Scientist: An aspartate on a helix stands out in this site on large ribosomal subunit protein bL9, from the Patescibacteria group.

The target sequence is: MKVILMADVKDLGKEGEIIEVSDGHARNFLFPQNLAVAATADSLKKKSEKEAALTRKEHKEMSIAGDLAASLEGFELVIQEKVSDGGVLYAAVTGKTIADALKKEGYKIDTEWVELAHALKEPGECTVCISLPHGFEAEIKVIIEPK

The starting nanobody, numbered sequentially along its chain, is: QVQLQESGGGLVQAGGSLRLSCAASERLLNIFAMGWFRQGPGKEREFAAAILWASGYTYYADSVKGRFTISRDNDKNTVYLQMNSLKPDDTAVYYCAAQRGTRKDFPTEPSEYQYWGQGTQVTVSS

A model of the two together, with the target as the first chain:
Amino acid sequence: MKVILMADVKDLGKEGEIIEVSDGHARNFLFPQNLAVAATADSLKKKSEKEAALTRKEHKEMSIAGDLAASLEGFELVIQEKVSDGGVLYAAVTGKTIADALKKEGYKIDTEWVELAHALKEPGECTVCISLPHGFEAEIKVIIEPK
Amino acid sequence: QVQLQESGGGLVQAGGSLRLSCAASERLLNIFAMGWFRQGPGKEREFAAAILWASGYTYYADSVKGRFTISRDNDKNTVYLQMNSLKPDDTAVYYCAAQRGTRKDFPTEPSEYQYWGQGTQVTVSS
Repeated sequence: MKVILMADVKDLGKEGEIIEVSDGHARNFLFPQNLAVAATADSLKKKSEKEAALTRKEHKEMSIAGDLAASLEGFELVIQEKVSDGGVLYAAVTGKTIADALKKEGYKIDTEWVELAHALKEPGECTVCISLPHGFEAEIKVIIEPK
Repeated sequence: QVQLQESGGGLVQAGGSLRLSCAASERLLNIFAMGWFRQGPGKEREFAAAILWASGYTYYADSVKGRFTISRDNDKNTVYLQMNSLKPDDTAVYYCAAQRGTRKDFPTEPSEYQYWGQGTQVTVSS
């Protein structure tokens, strides 16, 4: 009989796979342990509906991330900070600083998405990558001006 | 700064159609989504429809789904709302809005939008 696996089963397959097994194996092992259900018209329809729902959610998430990347791409973010006589910022510009400044501009992004290996300690201009979900990226231009 | 201007409002008989337009005064640089909100007499401003600017992905309130269609023309920096099968309950001031970006799945809250038009009146008579 055909069954839908409800969990990963060693030597049979992964959760969600439709496999053929002996009737005895299904009834005496798989069904009692909730490792599989019979592949009936109803269970196959439910599986298909669940898969379609996950696909719609993933497509929505990718569209949102892609549109956010497009909105961010090439954005010029001006940050004004006090500078010492030695040309060093009194307050270094961090990923959190950049995320907070983006929030003031209307962007609601996670601080962890800002790729910044070292805090910025001097006035100037640099390109900063924002790593978004689903492999999307945007590059913004961060302009640090003396205050 | 982005400025939004609505047009296309007016008086229409129930069952009729109107097409609203919203043009940006300059460029829609760095915009994530545009949408339409409406405020009926004595009611709070409510979501009607939104479109993600780059992808064209659309969102609708349940009350307008199947009757209203949002679209955009990137070259003209314009968003449209085609309203069909209009009902007296659709009478409201319709506002165009734009936002830069959000982590949320669905940009349906007025507080998530930074730029607003002045509104255009739509009146549906029975």

How does it meet that aspartate?

Colleague: Every structure and binding outcome here is a computational prediction, with nothing measured. The aspartate, target D67, hydrogen-bonds with binder A54 and S55 in CDR2. CDR1 reaches target S71 and F75, while CDR3 runs along the target's G106 to K108 loop.

Scientist: What does N30D/T102S do?

Colleague: Binder N30 hydrogen-bonds with target S71, E73 and Y107, while T102 grazes target I64, L68 and K108. Predicted binding is greatly reduced, and no reliable pose emerges. Aspartate's side chain cannot donate hydrogen bonds to backbone carbonyls, which may be the trouble.

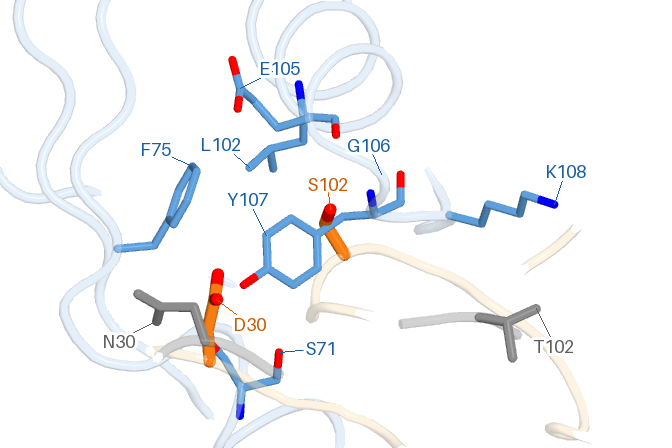
N30D/T102S is overlaid on the earlier pose near target S71, F75 and K108, with old side chains gray, new ones orange and target residues blue. Only one of the repeated predictions is pictured each time, with dashes for its possible hydrogen bonds; the text goes by what most predictions agree on, which may be fewer bonds.

Scientist: And Y59W/R100G?

Colleague: Binder Y59 rests against target K60. R100 lies against target F75, G106 and Y107 and bonds to S71 and E105. This mutant is far inferior by the score, with no dependable placement. Glycine probably sacrifices packing and loosens CDR3, though the bulkier tryptophan could contribute.

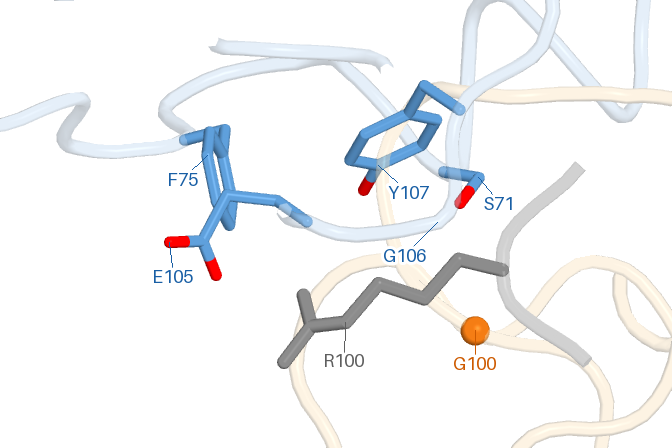
R100G is laid onto the earlier pose beside target F75, E105 and Y107.

Scientist: What about S55G/G101F?

Colleague: Binder S55 bonds to target D67 through both hydroxyl and backbone, and G101 pairs its backbone with that of target K108. Predicted affinity is much lower and the pose uncertain. Losing the hydroxyl could be costly, as could forcing a ring between closely paired backbones.

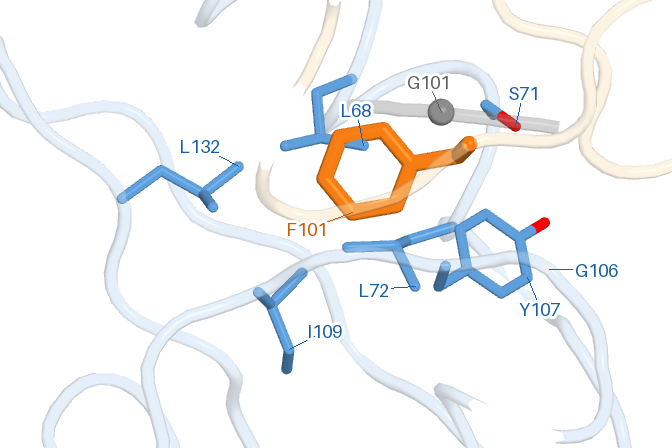
G101F is superimposed on the earlier pose among target L68, S71 and Y107.

Scientist: How does L52K/T102M fare?

Colleague: Binder L52 leans on target D67, and T102 only brushes the target around I64. The pair is predicted to be very harmful, leaving no trustworthy pose. Lysine might seem a natural partner for aspartate, but it could disturb the existing hydrogen bonds. Methionine's share is unknown.

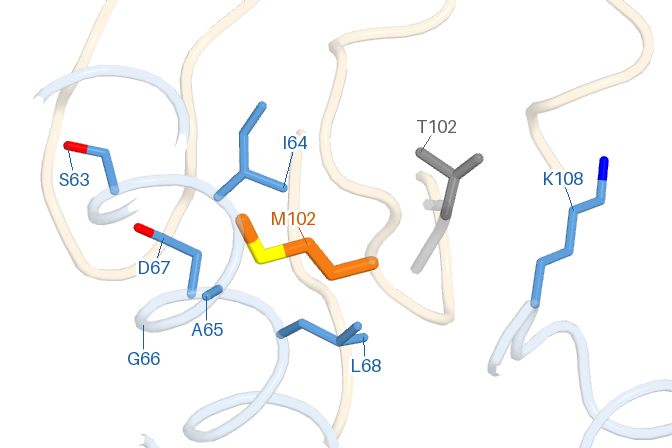
T102M appears on the earlier pose near target I64, L68 and K108.

Scientist: What happens with S55H/R103K?

Colleague: Binder S55 holds target D67. R103 forms a salt bridge with target D110, contacts W113 and bonds to the backbone of K108. The modelled interface deteriorates sharply, and no clear arrangement remains. Lysine preserves the charge, so I suspect histidine fits serine's place poorly, but neither edit is isolated.

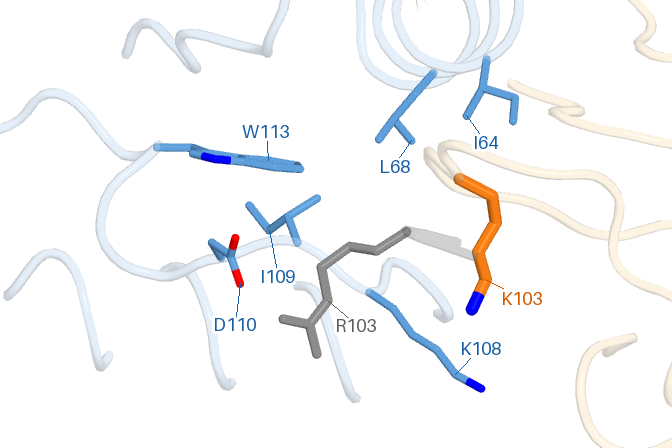
R103K is overlaid on the earlier pose beside target K108, D110 and W113.

Scientist: And L52Q/R100V?

Colleague: Binder L52 sits against target D67, while R100 spans target F75, G106 and Y107. Predicted binding is severely reduced, without a credible pose. Valine, like glycine, lacks arginine's reach and hydrogen-bond donors, and glutamine may replace leucine's nonpolar packing badly.

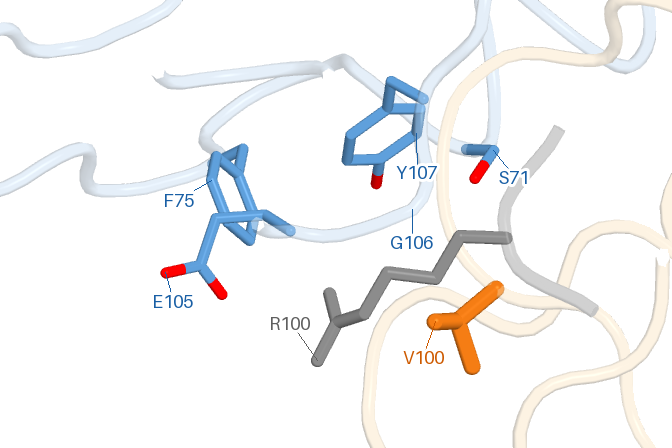
R100V is set on the earlier pose near target F75, G106 and Y107.

Scientist: What comes of S55N/Y59D?

Colleague: Binder S55 and Y59 meet target D67 and K60, respectively. Predicted affinity is far lower, and the placement is unresolved. Asparagine may not reproduce serine's short hydrogen-bonding reach, while aspartate gives up an aromatic surface.

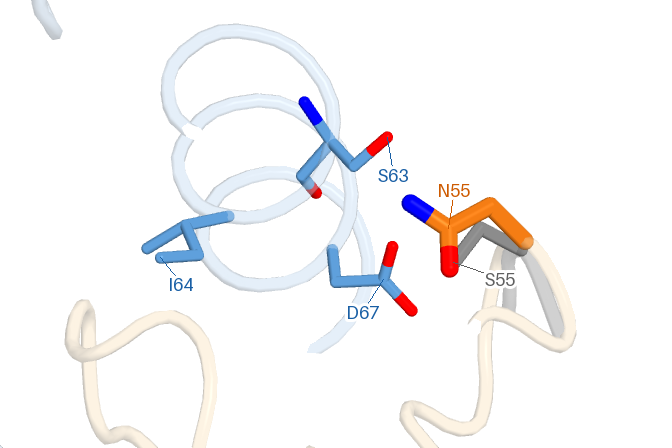
S55N is shown on the earlier pose with target S63, I64 and D67.

Scientist: How about N30H/K104G?

Colleague: Binder N30 bonds to the backbone of target S71 and E73 and touches F75, whereas K104 skims target I64. Predicted binding is improved, making this the running best. H30 keeps the bonds to target S71 and lies against G74 and F75, though those to E73 and Y107 go. Binder D105 gains a salt bridge with target K60. Histidine offers a hydrogen-bond donor, unlike aspartate, plus a ring for packing, and glycine may let CDR3 settle differently. Either could explain the gain.

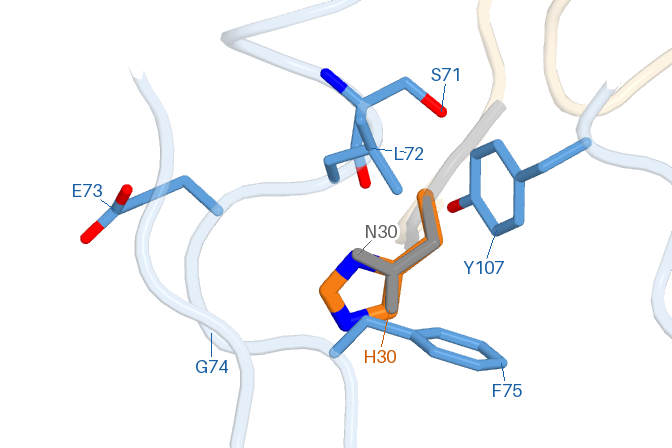
N30H is shown with target S71, E73, G74 and F75.

Scientist: On that background, what does T102S/R103G do?

Colleague: Binder T102 has only glancing contacts, while R103 still engages target K108, D110 and W113. The mutant is superior by the score, so both edits carry forward. S102 pairs backbones with target G106, G103 makes little contact, and the backbone of binder W53 bonds to target D67. The salt bridge to target D110 disappears, as do binder R100's hydrogen bonds. These contacts don't clearly explain the gain, though a more flexible loop might. Serine's acceptance here also casts suspicion on N30D in the earlier pairing.

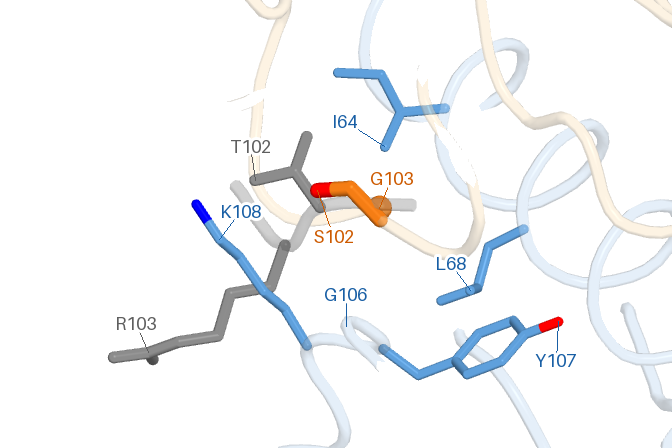
T102S/R103G is shown near target G106 and K108, with the old binder laid onto the new pose.

Scientist: What about F32L/S55Y?

Colleague: Binder F32 covers target I64, D67 and L68, and S55 bonds to that same D67. Together the edits are predicted to be highly harmful, and no convincing pose results. Leucine may cover the helix less fully, and tyrosine probably carries its hydroxyl too far out.

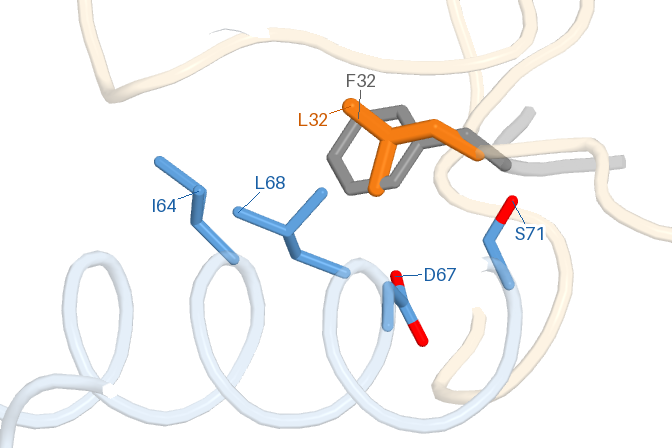
F32L is shown against target I64, D67 and L68.

Scientist: And S55P/S102E?

Colleague: Binder S55 bonds to target D67, and S102 to the backbone of target G106. The modelled interface deteriorates badly, with no settled pose. Proline has neither a hydroxyl nor a backbone NH to offer the aspartate, a plausible cause, although glutamate may add its own penalty.

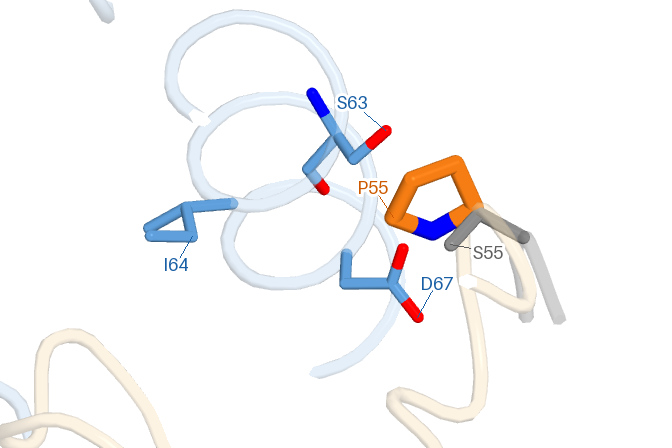
S55P is placed on the earlier pose beside target S63, I64 and D67.

Scientist: How does S55Y/E112I compare?

Colleague: Binder S55 again starts on target D67, while E112 now scarcely reaches target K108. Predicted affinity is much lower, and the pose is unreliable. Every mutant replacing S55 fares poorly, which suggests that serine matters, though each carries a second edit.

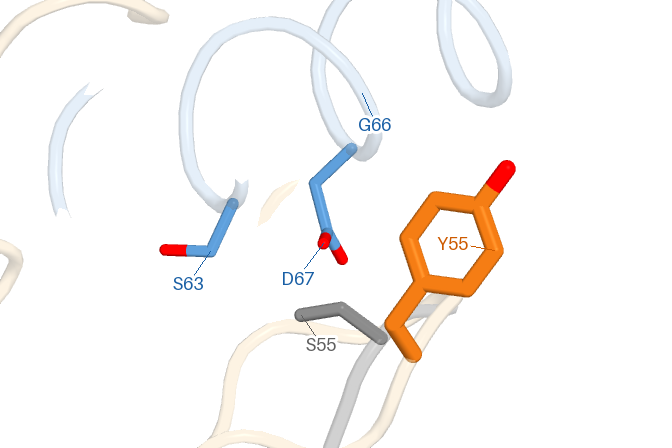
S55Y is shown with target S63, G66 and D67.

Scientist: What does M34L/S102I do?

Colleague: Binder M34 has no consistent target contact, and S102 pairs backbones with target G106. The modelled interface improves, and this becomes the running best. I102 trades that bond for packing against target K108, while L34 still makes no steady contact. The backbones of binder I31 and R100 gain bonds to target S71, and binder W53 releases target D67. Isoleucine may suit lysine's nonpolar stem, but leucine could also help from within the nanobody.

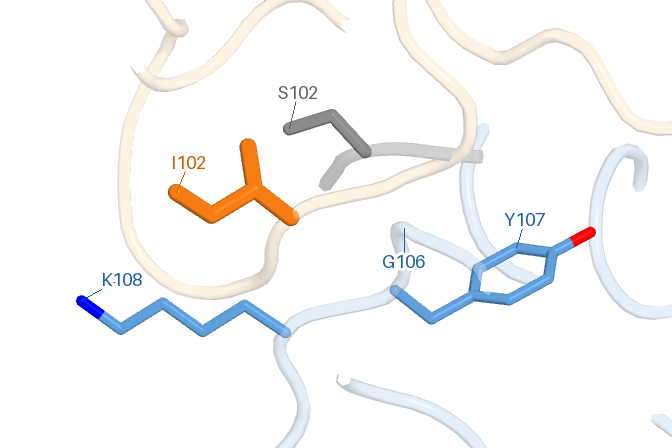
S102I is shown beside target G106, Y107 and K108.

Scientist: And Y57I/F106N?

Colleague: Binder Y57 rests on target S63, and binder F106 on target K60. This mutant is far inferior by the score. I57 hardly reaches its partner, N106 has no stable contact, and binder L52 and I102 lose packing too. New hydrogen bonds from binder H30 apparently cannot compensate. One or both rings probably help seat the nanobody on the helix.

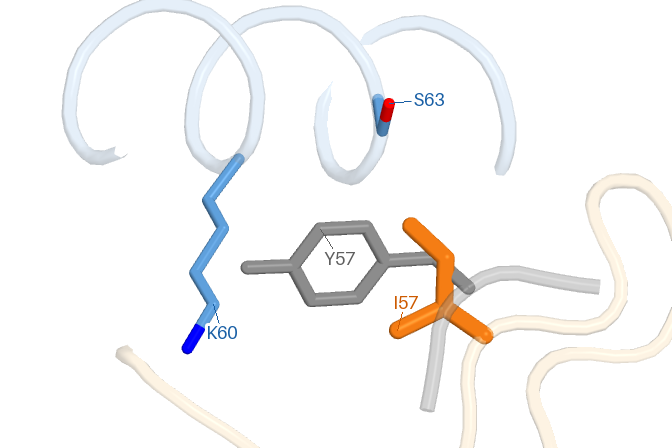
Y57I is shown near target K60 and S63.

Scientist: What happens with G103R/Q114W?

Colleague: Binder G103 now pairs backbones with target K108, and Q114 touches target G106. Predicted binding is reduced. R103 keeps the backbone bond and regains target W113 and the salt bridge to D110, while W114 lies against target K104 and G106. The added contacts don't explain the decline, though either larger side chain might strain the loop.

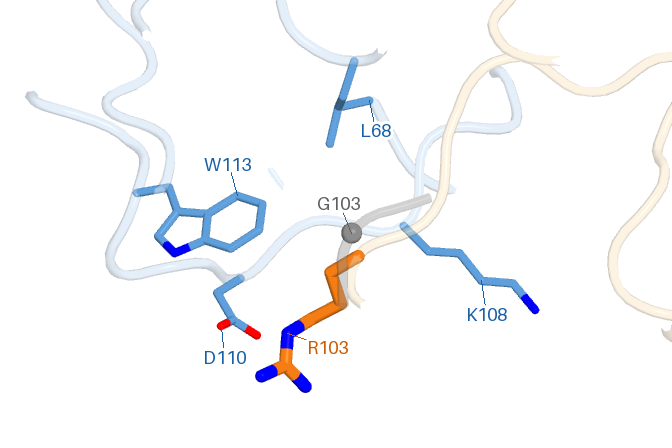
G103R is shown with target K108, D110 and W113.

Scientist: Which design is best overall?

Colleague: The one carrying N30H/M34L/T102I/R103G/K104G. It is far superior to the start by the score, and its interface is predicted with moderate confidence.

Its sequence is: QVQLQESGGGLVQAGGSLRLSCAASERLLHIFALGWFRQGPGKEREFAAAILWASGYTYYADSVKGRFTISRDNDKNTVYLQMNSLKPDDTAVYYCAAQRGIGGDFPTEPSEYQYWGQGTQVTVSS

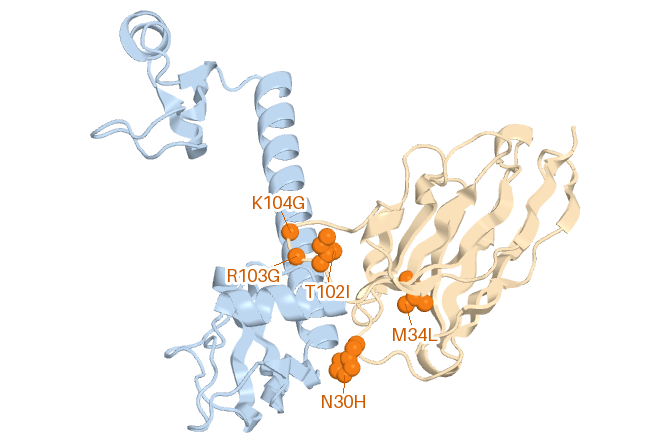
The whole final complex shows the target in pale blue and the binder in pale orange, with side chains that differ from the start as orange spheres.

Scientist: So what does this target want from a binder?

Colleague: Along the helix, the predictions favor a small hydrogen-bond donor, binder S55, facing target D67, surrounded by the nonpolar L52 and the aromatic F32, Y57 and F106 of the binder. Binder D105 supplies an acid for target K60. Near target S71 and F75, they favor a ring that can donate a hydrogen bond, binder H30. Along the target's G106 to K108 loop, they favor the binder's long R100, backbone pairing through G101 and G103, and a hydrophobic I102, with glycine also at binder position 104.

They disfavor replacing binder S55, shortening R100, putting an acid at position 30 or stripping the aromatic rings, and a salt bridge to target D110 appears dispensable. Because the edits come in pairs, each preference for a single position remains an inference.